# Nanobody replacements against a ribonuclease P protein

The target is the ribonuclease P protein component from Eubacteriales.

Target sequence: MQKKYLIKKNSDYRKVYNKGISLSNRYTVIFVYKNNLNLKRLGFSVSKKIGKAVRRNFVRRRMKEICRLNKDWFLNGYDYIFIARKGIDEISYKALKNGMEKLAYRISKHITRET

Starting nanobody, numbered sequentially along the chain: QVQLVESGGGPVEAGGSLRLSCAASGRTSSLLVMAWFRQAPGKEREFLSVLNLTLGTTSIADSVKGRFTMSRDPAKITVYLQMNGLKPEDTAVYYCAASDMYTSRSSDLERFMQDWGQGTQVTVSS

The predicted pose of the binder on its target:
Amino acid sequence: MQKKYLIKKNSDYRKVYNKGISLSNRYTVIFVYKNNLNLKRLGFSVSKKIGKAVRRNFVRRRMKEICRLNKDWFLNGYDYIFIARKGIDEISYKALKNGMEKLAYRISKHITRET
Amino acid sequence: QVQLVESGGGPVEAGGSLRLSCAASGRTSSLLVMAWFRQAPGKEREFLSVLNLTLGTTSIADSVKGRFTMSRDPAKITVYLQMNGLKPEDTAVYYCAASDMYTSRSSDLERFMQDWGQGTQVTVSS
């Protein structure tokens, strides 16, 4: 995924966590907050509660690849962060992708209704 | 859908304590938050407390800080509101609510709630 589509600074992650709207399904939580940029940005968080480093890197890579292939799910001008929930490393790529798509759609629909 | 059932309400003397319970059932695996609200006669519904089911963190309204505490059962999707030092002005219908969506702006939280219990009456006599 090109670097311009990634949230890089810890302060930008904290801003989204503290001021954003969040939505969950069984395996993931999505956060969204506006960014005052003319592009979309993505972040990914996989805590040690998910498993050991190899498992966490597998989950992170999979979420990144799903988003890289599906950038049209996300609105320009917004930062989105996906957080892994327990069990995410045990589901199929298709199940993870479908769940992430529904979250991105619902949360984007909610924020456009609010603006 | 998620079904929410409150219990533990009733009459209580001023200065007394009550513990409310809310049990969630149905499609609970996607829930992010559970919350307590109350509505006194003739007033708008008031946010009291919210618990994040993923992070385990709680937030409580300033108006009841120090008297009310929210907690959860670690084994099931049940949350509690412990109410101490009750006053006649705490008389209200107490509601449990749940959502898979959350905002940290407490003034907006009510409209984010998707499932609501029927409410339990708390009546504090002097």

All structures and binding outcomes here are computed by a model, not measured.

## CDR3 and CDR1 along the target's strand and loops

Variant S104L is predicted to behave as a binder equivalent to the starting design. The binder's Ser104, in CDR3, hydrogen-bonds to the backbone of target Asn18. Leucine lacks the hydroxyl and finds no lasting contact. The nanobody also binds in a different pose, so the tie says little about leucine's fit at the original site. Serine stays.

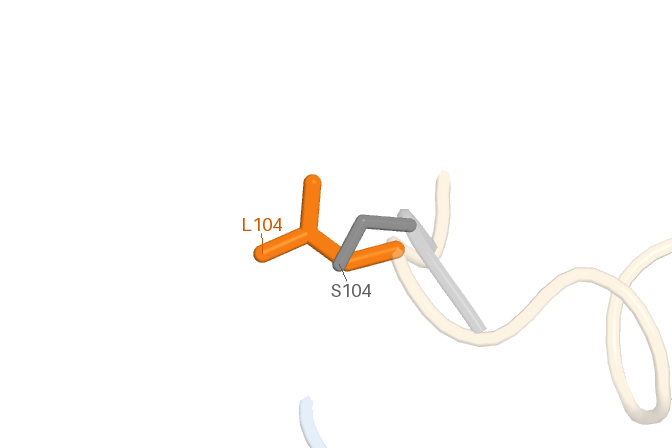
S104L, with the old binder laid onto the new pose and no target residue near enough to draw; close-ups show old side chains in gray, new ones in orange and target residues in blue. In every panel, a dashed line is a polar contact in that particular model; the discussion ignores those that don't recur across predictions.

Against the target, the form combining L31V, D100R and Q114L is predicted to perform worse than the starting design. In the original binder, Leu31 makes a backbone hydrogen bond to target Arg85, and Gln114 grazes target Arg106. The binder's Asp100 rests against target Leu23, pairs backbones with Ser24 and forms a salt bridge with Arg106. Arginine at 100 could repel that partner, but the model cannot place this candidate reliably and no replacement can be singled out. All three are dropped.

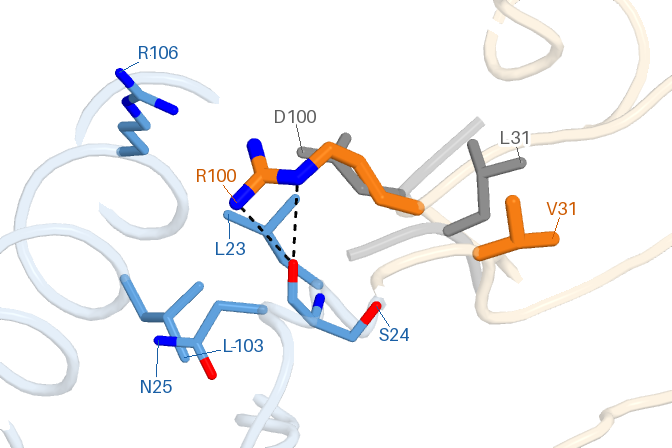
D100R and L31V with target Leu23, Ser24, Asn25, Leu103 and Arg106.

Relative to the starting design, L31I makes the predicted interaction weaker. This CDR1 residue keeps its backbone bond to target Arg85, but the binder's Thr54 loses its own hydrogen bond to that arginine. Branching closer to the backbone may shift the neighboring loops. Leucine is retained.

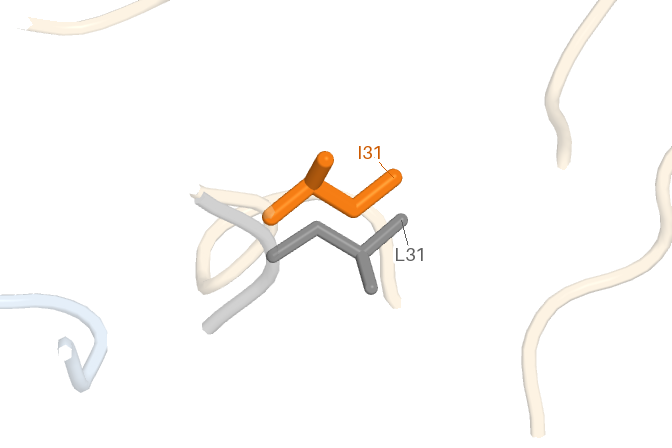
L31I, with no target residue near enough to draw.

The variant carrying L32I, D100H and F112Y is predicted to behave as a severely compromised binder. Before the change, the binder's Leu32 lies against target Ser22, Ser24 and Val29, its Phe112 against Ile21 and His110, and its Asp100 pairs with Arg106. The candidate alters both hydrophobic side chains and removes the negative charge. Its placement is too uncertain to show which matters, and it is discarded.

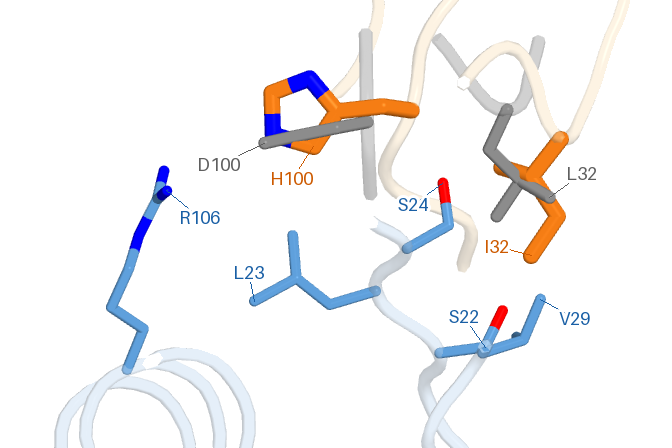
L32I and D100H with target Ser22, Leu23, Ser24, Val29 and Arg106.

Against the target, the Y102H form is predicted to perform better than the starting design. Tyrosine and histidine at this CDR3 position make the same backbone-to-backbone hydrogen bond with Ser22 in a target strand, so the contacts do not explain the gain. A smaller polar side chain may sit more easily there. Y102H becomes the best design so far.

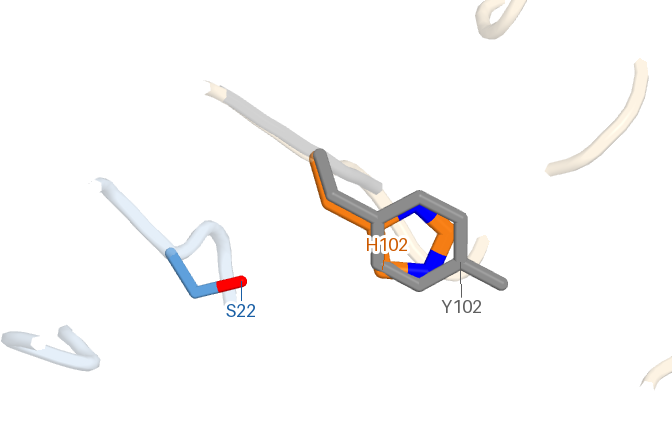
Y102H with target Ser22.

Relative to the best design so far, S104Y makes the modelled interaction much weaker. The binder's serine hydrogen-bonds to the backbone of target Asn18, whereas tyrosine only leans against that residue. Together with the changed pose seen for leucine, this suggests little room for bulk beside the end of the target helix. Serine remains.

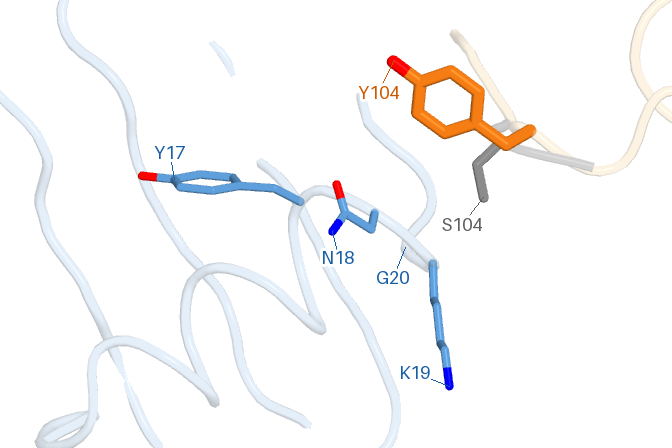
S104Y with target Tyr17, Asn18, Lys19 and Gly20.

The variant with D100S, S104G and R111G is predicted to behave as a compromised binder. The binder's Ser100 keeps the backbone bonding to target Ser24 but loses the Leu23 contact and the Arg106 salt bridge. Its Gly104 trades the bond to Asn18 for backbone pairing with Gly20, and its Gly111 gives up arginine's salt bridge to target Glu114. The lost charge pairs are a plausible cause, and the combination is not kept.

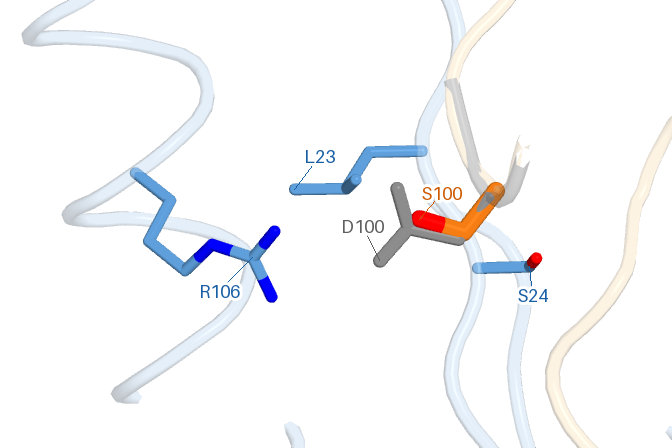
D100S, one of this candidate's replacements, with target Leu23, Ser24 and Arg106.

Against the target, the form with D100S alone is expected to perform worse than the best design so far. Backbone bonding to target Ser24 again survives, while the contacts with Leu23 and Arg106 disappear. In this setting the aspartate side chain evidently contributes, probably by offsetting the arginine's positive charge. Asp100 stays.

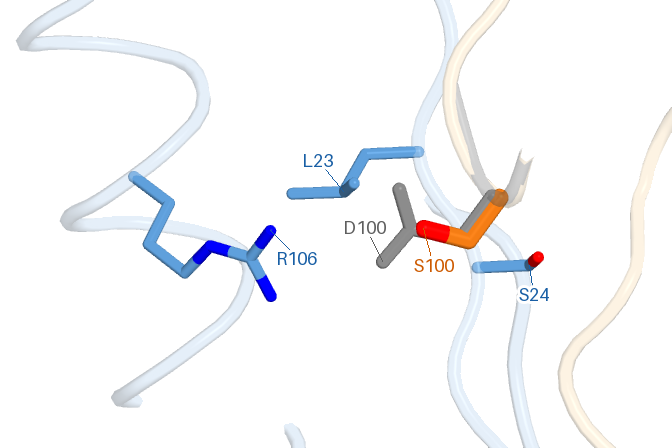
D100S with target Leu23, Ser24 and Arg106.

## CDR2 beside target Val29 and Arg85

Relative to the best design so far, T54V makes the predicted interaction much stronger. The binder's Thr54 touches target Val29 and hydrogen-bonds to Arg85. Valine has nearly the same shape, with a methyl in place of the hydroxyl, and nestles against both residues. The gain comes despite the loss of that bond and of backbone bonds from binder Ser30 to target Ser24 and binder Leu31 to Arg85. Val29 and the hydrocarbon stretch of Arg85 seem to suit a nonpolar partner. T54V is carried forward alongside Y102H.

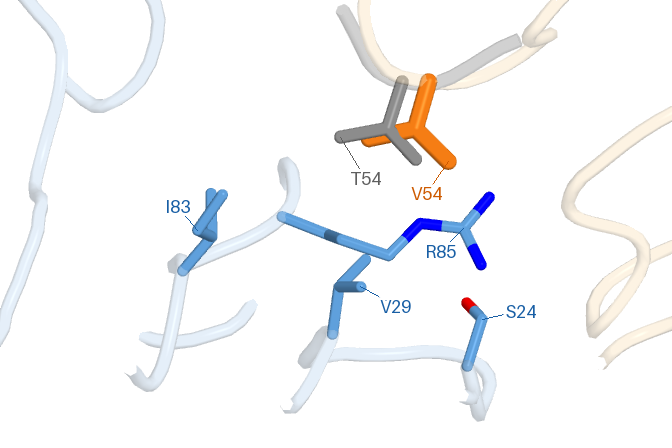
T54V with target Ser24, Val29, Ile83 and Arg85.

## The base of CDR3 and the CDR1 loop

Variant Q114D is predicted to behave as a severely compromised binder. The binder's Gln114 only brushes target Arg106, while aspartate forms salt bridges with target Lys102 and Arg106. These come with a different pose, however, and apparently do not make up for leaving the earlier arrangement. Glutamine is retained.

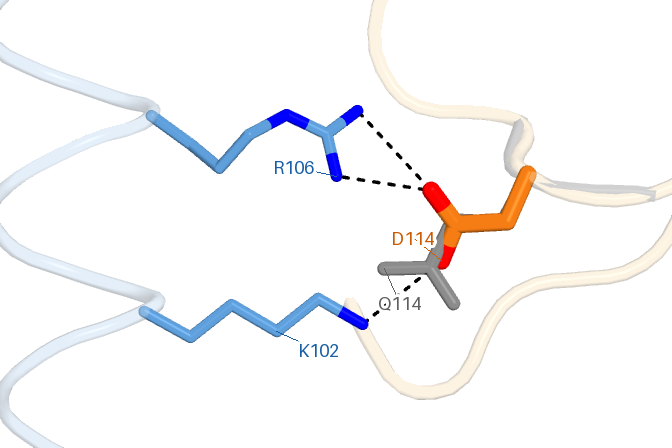
Q114D with target Lys102 and Arg106, the old binder laid onto the new pose.

Against the target, the L32H form is predicted to perform far worse than the best design so far. The binder's Leu32 covers target Ser22, Ser24 and Val29. Histidine still touches the serines and adds a hydrogen bond to Ser22, but it loses Val29, and the binder's Val54 loses contact with Arg85. A polar ring likely disrupts the hydrophobic cluster around Val29. Leu32 stays.

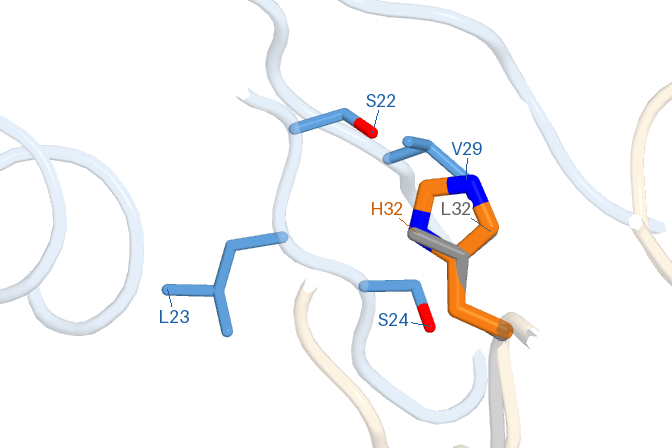
L32H with target Ser22, Leu23, Ser24 and Val29.

Relative to the best design so far, combining S30R, L31Q and D100F makes the modelled interaction weaker. The binder's Arg30 keeps serine's contact with target Asn25 and adds a backbone bond to Arg85, but brings positive charge near target Arg106. Its Gln31 also bonds to Arg85 through the backbone, where leucine made only glancing contact. Phe100 preserves the Leu23 and Ser24 contacts without the salt bridge, and the binder's Ser104 gains contact with target Lys19. A poorer charge balance around Arg106 may outweigh the new bonds, although the effects cannot be separated. None is kept.

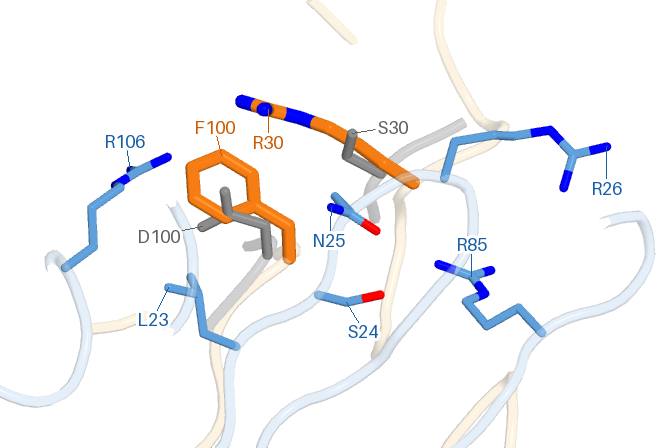
S30R and D100F with target Leu23, Ser24, Asn25, Arg26, Arg85 and Arg106.

Variant S29E is predicted to behave as a binder equivalent to the best design so far. This CDR1 position keeps its backbone bond to target Arg85. The glutamate lies against target Arg26 but forms no salt bridge, which may be why the opposite charges bring no clear benefit. Serine remains.

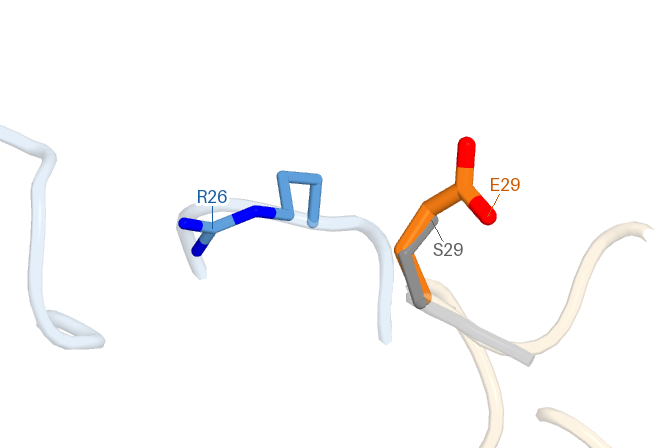
S29E with target Arg26.

## CDR3 opposite target Gly20 to Ser24

Against the target, the H102V form is expected to perform far worse than the best design so far. Backbone pairing with target Ser22 persists, and the binder's Ser104 even gains contact and a hydrogen bond with target Lys19, so the contacts do not account for the drop. A branched, nonpolar side chain may be poorly suited to this position. Histidine stays.

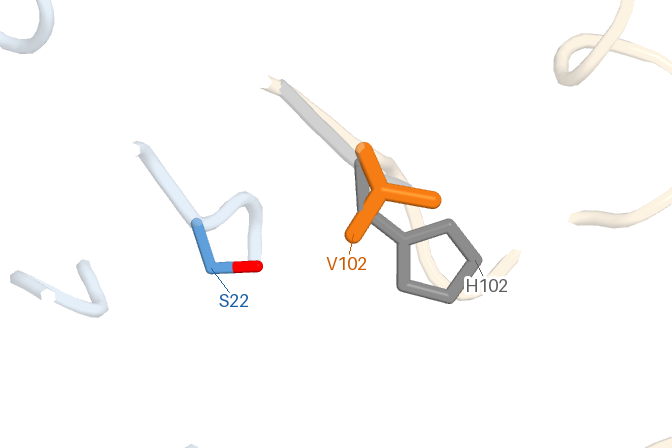
H102V with target Ser22.

Relative to the best design so far, H102S makes the predicted interaction neither stronger nor weaker. Serine preserves the backbone bond to target Ser22, while the binder's Ser104 picks up hydrogen bonds to the backbones of target Lys19 and Gly20. With the tyrosine and valine results, this suggests that position 102 prefers a small or medium polar side chain and needs no ring. His102 is kept.

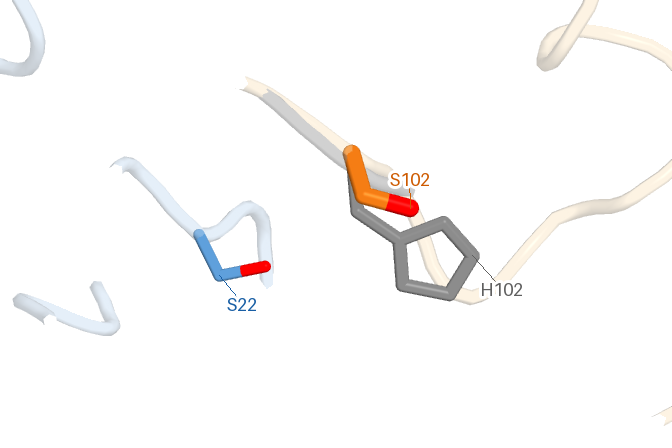
H102S with target Ser22.

The variant with D100S, S104G and S106L is predicted to behave as an improved binder. The binder's Ser100 retains backbone pairing with target Ser24 while losing the Leu23 and Arg106 contacts. Its Gly104 bonds to target Gly20 in place of Asn18, and binder position 106 has no lasting target contact as either serine or leucine. Elsewhere, the binder's Leu31 regains its backbone bond to Arg85, and its Leu55 meets target Phe31.

D100S was unfavorable earlier, both alone and with S104G and R111G. Here Arg111 is intact and Val54 and Leu106 are present, so the benefit may depend on context and cannot be assigned to one replacement. All three are carried forward.

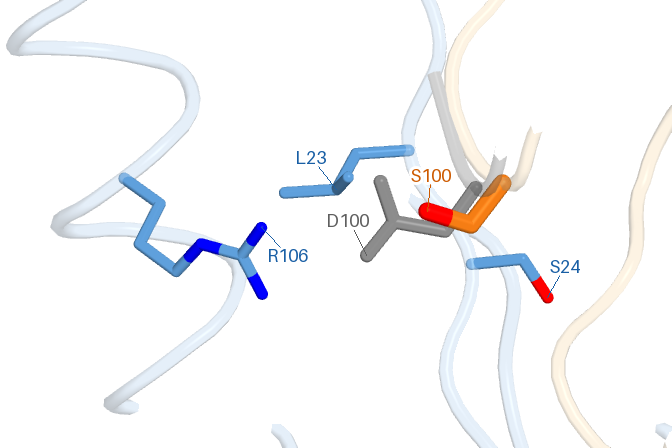
D100S, one of this candidate's replacements, with target Leu23, Ser24 and Arg106.

## The assembled interface

The best design overall carries T54V, D100S, Y102H, S104G and S106L. It is predicted to bind far better than the starting nanobody, and its interface is modelled with confidence.

Final sequence: QVQLVESGGGPVEAGGSLRLSCAASGRTSSLLVMAWFRQAPGKEREFLSVLNLVLGTTSIADSVKGRFTMSRDPAKITVYLQMNGLKPEDTAVYYCAASSMHTGRLSDLERFMQDWGQGTQVTVSS

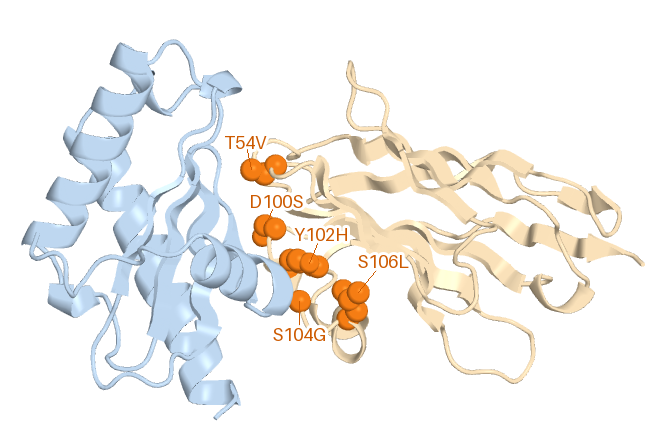
The whole final complex, with the target in pale blue, the binder in pale orange and side chains that differ from the start as orange spheres.

The predictions favor a CDR3 whose backbone at positions 100, 102 and 104 pairs with target Ser24, Ser22 and Gly20. Position 102 does best with histidine or serine, and 104 with serine or, in the final combination, glycine. Aspartate at 100 helps in an earlier background but is dispensable in the final one. The binder's Met101 and Phe112 cover target Leu23, Ile21 and His110, and its Arg111 pairs with target Glu114, though none of these three binder residues is varied alone.

The predictions also favor nonpolar side chains around target Val29, supplied by binder Leu32 and Val54, with Leu55 reaching target Phe31 and Ile83. Target Arg85 takes backbone bonds from CDR1 and nonpolar contact from Val54. Changes to avoid in the binder are isoleucine at 31, histidine at 32, valine at 102, tyrosine at 104, aspartate at 114 and, less certainly, positive charge near target Arg106. An added hydrogen bond or salt bridge does not ensure a predicted gain when it comes with lost hydrophobic contact or a changed pose.